# Nanobody substitutions against an archaeal RelE/StbE toxin

Target, an archaeal type II toxin-antitoxin mRNA interferase toxin of the RelE/StbE family: MKYKIKTTKPFEKDFKNSNKNIREIAINKIEKLRNNPHSFKRLHGSLKGKYSLRVGEYRIVYAIDDDKKEVILYCLSHRKKVYERV

Starting nanobody and first template, numbered sequentially: QVQLVESGGGSVQAGGSLRLSCAASGKTDEIYAMGWFRQAPGKEREGVAALRRRLRDTYYADSVKGRFTVSLDNAKNTVYLQMNSLKPEDTALYYCAAGGEFLTSPLLESEYDYWGQGTQVTVSA

Here is the predicted structure of the unmutated complex.
């Protein structure tokens, strides 16, 4: 079962501003979300209900909409700054 | 949910130019990327040029780099392909395509959800 990948403007800005190596790793990891988005780390606290996908020293924060079969990418942030983002 | 209508095809001598247009209608706010593909007789359809709407990055097949330019008018939901220095090898049926999700490989046709009917480009020697 494949999920469609949707993005937000903050994610796209982060992606555009990242270096080529990070973008390539992110692309490969995003493909895994299409098939198995529930398999990565669940977040807690202010980000409860969201997930984290490792991309080197960065993280993609995302949510899953199982009813629409969509994954929504919120940001591509350094691992130490994930909880500072919306 | 998205309809695509191509225009601008035709016949031209080698070295000439053509500009293709593709107008999108329907649920256009769901479009993440638009691209141009082509199929010559007896060959598989191949990606020619594409762009992602919000990122505005562009992608070109090696065979058209420096000769073709893809651009997007967001207000009109219309993608263009400016084709310069045309060669007989560019003769093909050109298709417009649109993707309804974040595309990881914008020149790969399997990532696109919506397709136009195609417009013929013929380049004479």
């Amino acid at each position: 079962m494949k999920y469609k990948i949707k993005t937000t403007k903050p994610f796209e800005k982060d992606f555009k501003n990242s270096n080529k190596n990070i973008r390539e790793i992110a692309i490969n990891k995003i493909e895994k979300l299409r098939n198995n988005p529930h398999s990565f780390k669940r977040l807690h606290g202010s980000l409860k209900g969201k997930y984290s996908l490792r991309v080197g020293e960065y993280r993609i924060v995302y949510a899953i909409d199982d009813d629409k079969k969509e994954v929504i990418l919120y940001c591509l942030s350094h691992r130490k700054k994930v909880y500072e983002r919306v | 949910q998205v309809q695509l209508v191509e225009s601008g095809g035709g016949s031209v001598q080698a070295g000439g130019s053509l500009r293709l247009s593709c107008a999108a209608s329907g649920k256009t706010d769901e479009i993440y990327a638009m691209g141009w593909f082509r199929q010559a007789p007896g060959k598989e359809r191949e990606g020619v040029a594409a762009l992602r709407r919000r990122l505005r990055d562009t992608y070109y097949a090696d065979s058209v780099k420096g000769r073709f330019t893809v651009s997007l008018d967001n207000a009109k939901n219309t993608v263009y392909l400016q084709m310069n220095s045309l060669k007989p090898e560019d003769t093909a049926l050109y298709y417009c395509a649109a993707g309804g999700e974040f595309l990881t490989s914008p020149l790969l046709e399997s990532e696109y959800d919506y397709w136009g009917q195609g417009t013929q480009v013929t380049v004479s020697a």

All structures and effects come from comparing computed models, and none is measured.

## Step 1: Lys54 and Pro104

The binder receives lysine in place of Arg54 (CDR2) and proline in place of Thr104 (CDR3). Arg54 forms a salt bridge with target Glu12, while Thr104 rests against target Ile27 and hydrogen-bonds to Glu31. The prediction is a much worse binder, with no reliable pose. Proline's lack of a hydroxyl for Glu31 may contribute. The template stays.

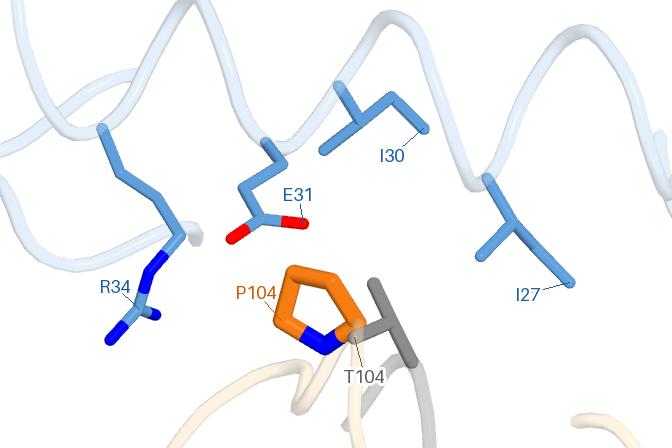
Proline in place of Thr104 near target Ile27 and Glu31, with the old side chain gray, the new one orange and target residues blue. The close-ups each come from a single predicted structure, whose polar contacts are dashed; the description keeps to bonds found in a majority of the models.

## Step 2: Lys54 and Asn100

Lysine in place of Arg54, the partner of target Glu12, accompanies asparagine in place of Gly100, whose CDR3 backbone hydrogen-bonds to target Lys6. The complex is expected to form about as readily. Both interactions survive, which probably explains the tolerance, and Asn100 adds a hydrogen bond to target Lys4. Neither substitution is adopted.

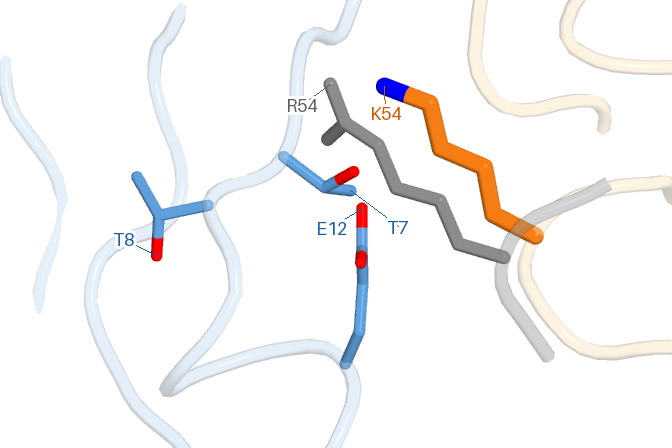
Lysine in place of Arg54, with target Thr7, Thr8 and Glu12.

## Step 3: Lys54, Asn100 and Pro104

Lysine in place of Arg54, asparagine in place of Gly100 and proline in place of Thr104 together alter residues touching target Glu12, Lys6, Ile27 and Glu31. The combination appears to compromise predicted binding and is dropped. Its pose is uncertain, but only proline distinguishes it from step 2, suggesting that this template depends on Thr104.

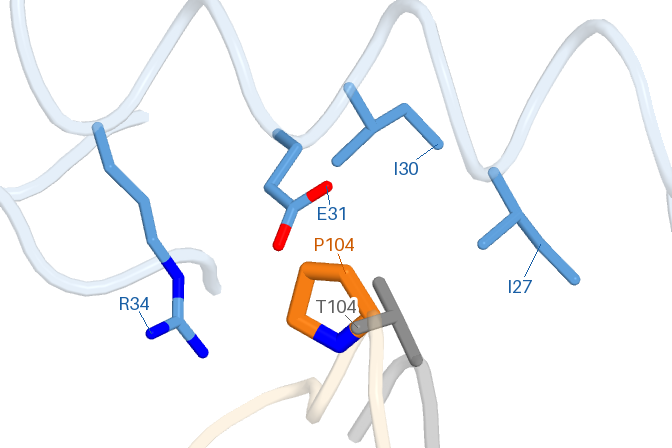
Proline in place of Thr104, with target Ile27, Ile30, Glu31 and Arg34.

## Step 4: Phe100, Met102 and Glu113

CDR3 takes phenylalanine in place of Gly100, methionine in place of Phe102 and glutamate in place of Asp113. Gly100 bonds to target Lys6, and Asp113 pairs with target Lys4. Phe102 hydrogen-bonds to the target strand at Ile5, backbone to backbone, and lies against Thr7, Phe15 and Ile27. The variant's modelled hold is far weaker, and the template stands. No dependable pose emerges, though flexible methionine may fill this largely hydrophobic patch less well than a ring.

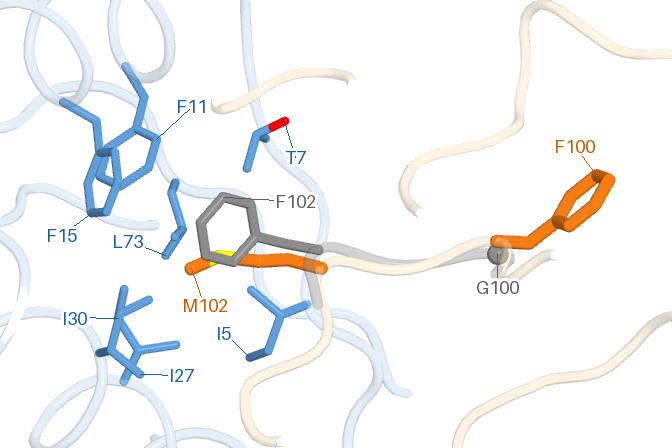
Methionine in place of Phe102 and phenylalanine in place of Gly100, with target Ile5, Phe11, Phe15 and Ile27.

## Step 5: Arg32, Ile101 and Lys102

This step puts arginine in place of Tyr32 (CDR1), isoleucine in place of Glu101 and lysine in place of Phe102. Tyr32 touches target Lys6 and Thr7, Glu101 bridges to target Arg34, and Phe102 covers the hydrophobic patch. The computed result is a much worse binder, which is discarded. The pose is unresolved, but added positive charge plausibly suits this lysine-rich surface poorly.

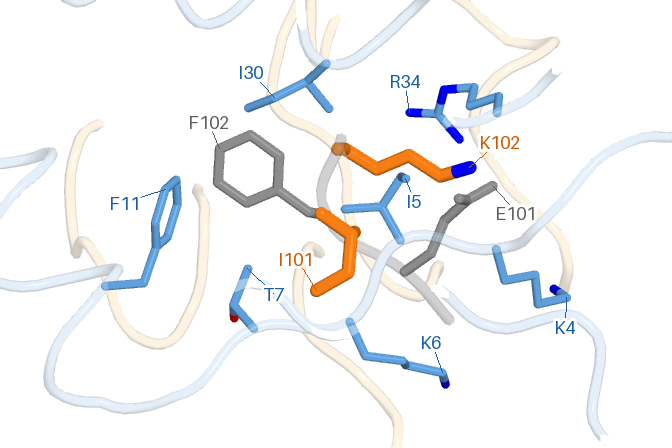
Lysine in place of Phe102 and isoleucine in place of Glu101, overlaid on the template's pose near target Lys4, Ile5 and Arg34.

## Step 6: Asp101, Ile104 and Gly106

The binder takes aspartate in place of Glu101, isoleucine in place of Thr104 and glycine in place of Pro106. The first two engage target Arg34 and Glu31 respectively, while Pro106 has no lasting contact. The complex is predicted to form far less readily, so the template remains. Without a trustworthy pose, a shorter acid, a lost hydroxyl and a looser loop are all possible causes.

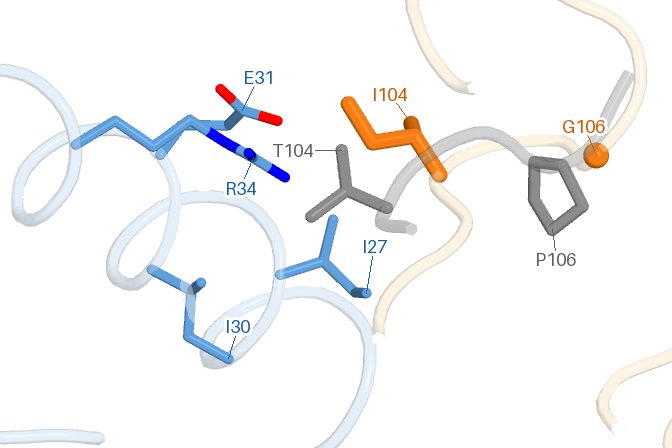
Isoleucine in place of Thr104 and glycine in place of Pro106, overlaid on the template's pose near target Ile27 and Glu31.

## Step 7: Arg32 and Glu104

Arginine in place of Tyr32, which touches target Lys6, joins glutamate in place of Thr104, which bonds to target Glu31. The pair appears to compromise modelled binding severely and is rejected. Placement is uncertain, but each new residue could face a like charge.

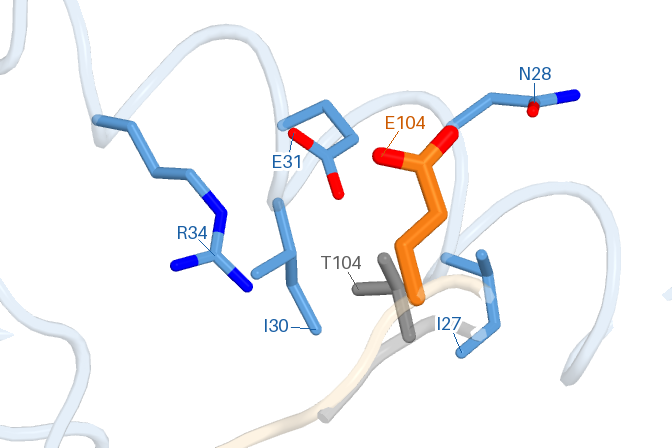
Glutamate in place of Thr104, overlaid on the template's pose near target Ile27, Glu31 and Arg34.

## Step 8: Ile55, Tyr102 and Thr113

The substitutions are isoleucine in place of Leu55 (CDR2), tyrosine in place of Phe102 and threonine in place of Asp113. Leu55 lies against the target helix at Glu12, Phe15 and Lys16, Phe102 covers the hydrophobic patch, and Asp113 pairs with target Lys4. The predicted hold is far weaker, and nothing carries forward. With the pose unsettled, a buried hydroxyl and a lost salt bridge are only candidate explanations.

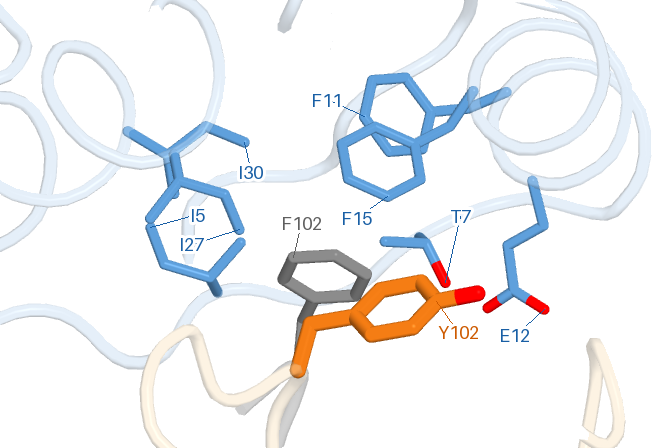
Tyrosine in place of Phe102, overlaid on the template's pose near target Ile5, Phe11, Phe15 and Ile27.

## Step 9: Gln32, His54 and Asp101

The binder receives glutamine in place of Tyr32, histidine in place of Arg54 and aspartate in place of Glu101. The original residues contact target Lys6, Glu12 and Arg34, respectively. The model gives a much worse binder with no credible pose, leaving the template unchanged. Mostly uncharged histidine and shorter aspartate could each weaken a salt bridge.

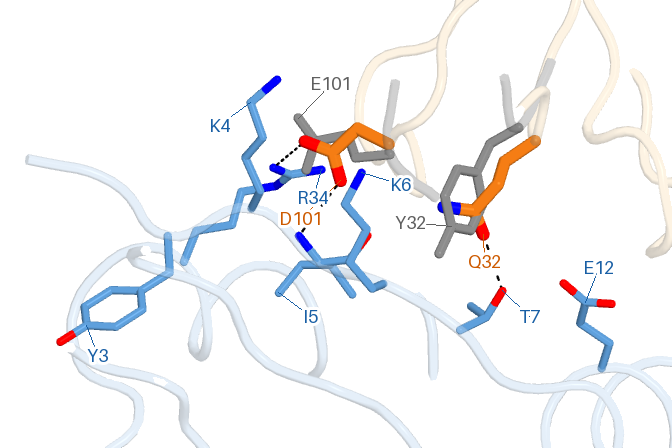
Aspartate in place of Glu101 and glutamine in place of Tyr32, with target Lys4, Lys6, Thr7 and Arg34.

## Step 10: Phe32, Met55 and Tyr102

Phenylalanine in place of Tyr32 comes with methionine in place of Leu55 and tyrosine in place of Phe102. Tyr32 hydrogen-bonds to the backbone of target Thr7, and the other two touch target Phe15. The complex is expected to form far less readily, and the variant is set aside. No pose is reliable, but a hydroxyl leaves a polar site and another enters a nonpolar one, and either could be costly.

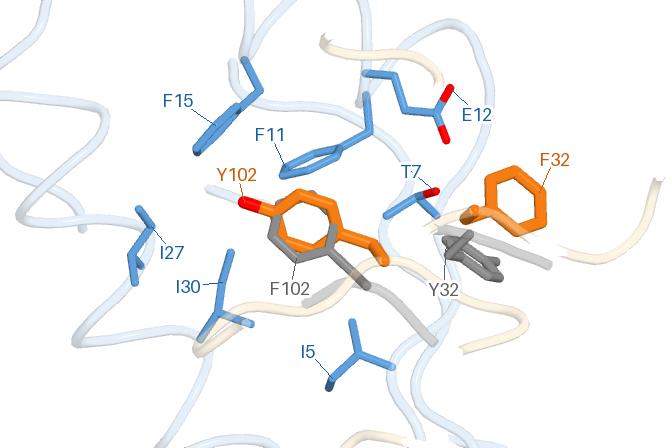
Tyrosine in place of Phe102 and phenylalanine in place of Tyr32, with target Ile5, Thr7 and Phe15.

## Step 11: Met52 and Lys54

CDR2 takes methionine in place of Arg52, which grazes target Phe15 and Ile27, and lysine in place of Arg54, which pairs with target Glu12. This appears to compromise predicted binding, so the template is kept. Met52 makes no persistent contact, and Lys54 touches Glu12 without a salt bridge. Binder Asp57 gains a bridge to target Arg23 while Leu55 leaves target Lys16, suggesting an unfavorable loop shift.

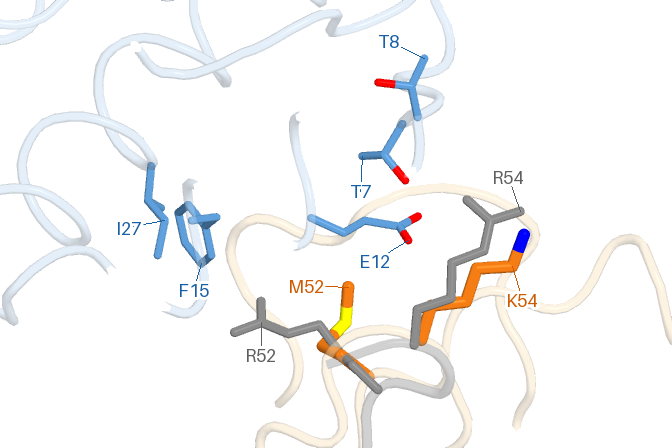
Lysine in place of Arg54 and methionine in place of Arg52, with target Glu12, Phe15 and Ile27.

## Step 12: Pro54 and Ile107

Proline in place of Arg54, the partner of target Glu12, accompanies isoleucine in place of Leu107, which has no stable contact. The computed hold is weaker, and neither is retained. The pose is unclear, although proline cannot form a salt bridge and may distort CDR2.

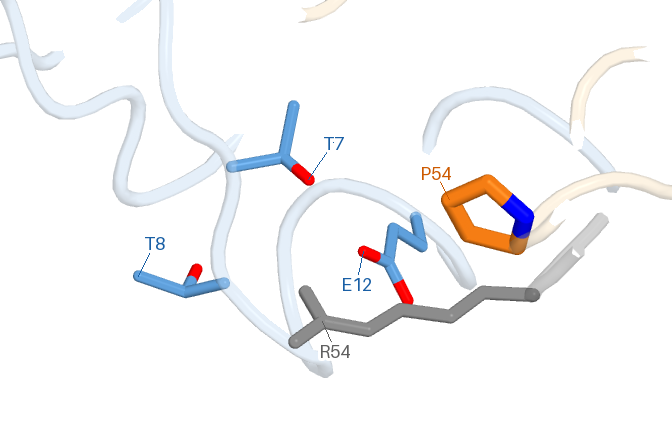
Proline in place of Arg54, with target Thr7, Thr8 and Glu12.

## Step 13: Ala109 and Arg111

CDR3 takes alanine in place of Glu109, which makes no regular contact, and arginine in place of Glu111, which sits near the like charge of target Glu31. The prediction is a better binder, and it becomes the template. Arg111 forms a salt bridge with Glu31 and lies against target Arg34 despite their shared charge. Binder Glu101 gains a bridge to target Lys4, while Ala109 still makes no consistent contact. Turning repulsion into attraction is the likely reason, although the two substitutions are not tested separately.

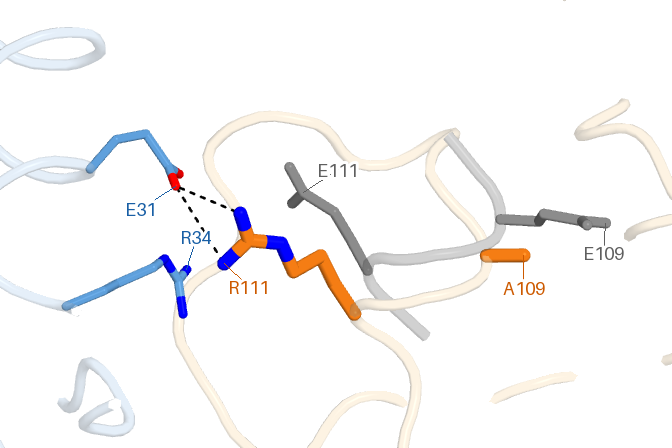
Arginine in place of Glu111 and alanine in place of Glu109, with target Glu31 and Arg34.

## Step 14: Met100 and Asp102

The binder receives methionine in place of Gly100, which bonds to target Lys6, and aspartate in place of Phe102, which now touches target Ile5, Thr7, Phe11, Glu12 and Phe15. The complex is predicted to form far less readily, and the template stays. No firm pose results, but an acid probably fits badly among hydrophobic residues and beside Glu12.

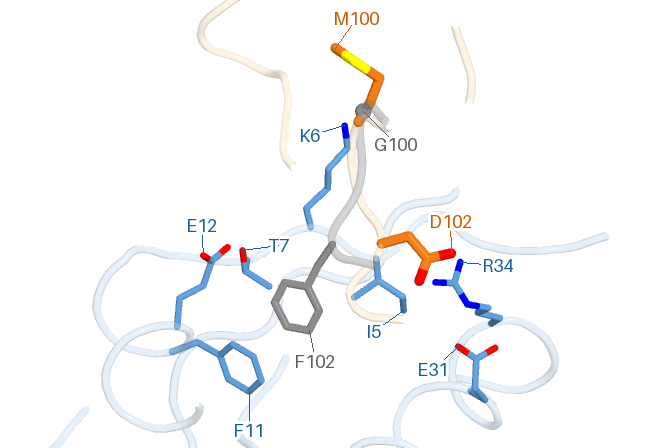
Aspartate in place of Phe102 and methionine in place of Gly100, overlaid on the template's pose near target Ile5, Lys6, Phe11 and Glu12.

## Step 15: Lys54, Asn100 and Pro104

The current template takes lysine in place of Arg54, asparagine in place of Gly100 and proline in place of Thr104. Here Arg54 bonds to target Thr7 and Glu12, Gly100 to Lys6, and Thr104 to Glu31 while touching Ile27 and Ile30. The set appears to boost predicted binding and is carried forward.

Lys54 lies along target Thr8, Lys9 and Glu12 without a salt bridge, Asn100 adds a hydrogen bond to target Lys4, and Pro104 rests on target Phe15 and Ile27. The same set is unfavorable in step 3, so its effect depends on the substitutions from step 13. Possibly, with Arg111 engaging Glu31, position 104 can trade its hydroxyl for nonpolar packing.

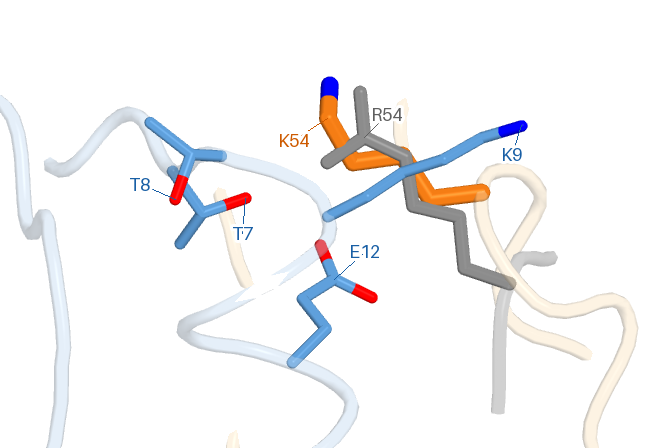
Lysine in place of Arg54, with target Thr7, Thr8, Lys9 and Glu12.

## Step 16: Tyr55 and Leu57

CDR2 takes tyrosine in place of Leu55, now against target Glu12 and Lys13, and leucine in place of Asp57, which touches target Lys16 near the like charge of Glu12. The modelled hold is far weaker, and the template stands. Tyr55 hydrogen-bonds to the Glu12 backbone and touches Lys16, and Leu57 reaches target Phe15. However, binder Pro104 loses Phe15 and Lys54 loses Thr8 and Lys9, so the new side chains may displace more useful contacts.

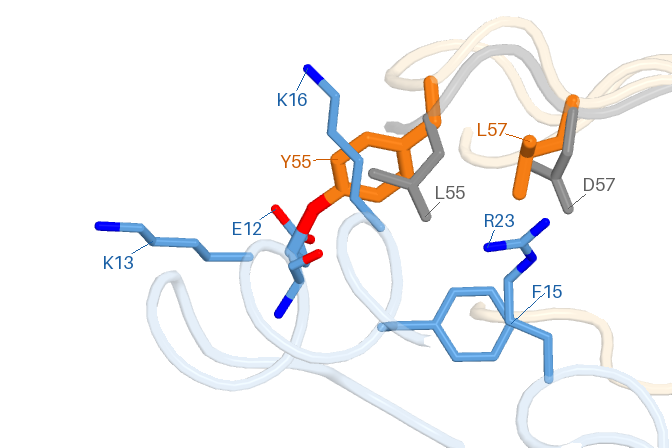
Tyrosine in place of Leu55 and leucine in place of Asp57, with the template overlaid on the new pose near target Glu12, Phe15 and Lys16.

## The resulting design

The best design comes from step 15 and carries Lys54, Asn100, Pro104, Ala109 and Arg111. It has a confidently modelled interface and is predicted to bind far better than the starting nanobody.

Final sequence: QVQLVESGGGSVQAGGSLRLSCAASGKTDEIYAMGWFRQAPGKEREGVAALRRKLRDTYYADSVKGRFTVSLDNAKNTVYLQMNSLKPEDTALYYCAAGNEFLPSPLLASRYDYWGQGTQVTVSA

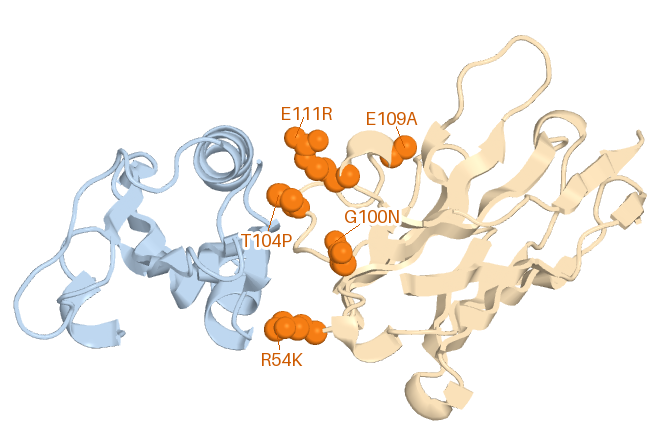
The final complex, with the target pale blue, the binder pale orange and side chains that differ from the start as orange spheres.

## What the predictions favor

The predictions favor a CDR3 that pairs with the target strand and sets Phe102 against target Ile5, Phe11 and Phe15. Around it, binder Glu101 and Asp113 supply acids for target Lys4, Glu101 also reaches target Arg34, and Asn100 and Tyr32 add hydrogen bonds along the strand. Target Glu31 appears to prefer a positive partner at binder position 111. Compact, nonpolar Pro104 is favored only with Ala109 and Arg111 present, and is tested there together with Lys54 and Asn100. In CDR2, Lys54 and Leu55 cover the target helix around Glu12.

The models argue against replacing Phe102, Glu101, Tyr32, Leu55 or Asp113, and against placing an acid near target Glu31. Because every step changes several residues, these cautions rest on combinations, and a set disfavored on one template may be favored on another.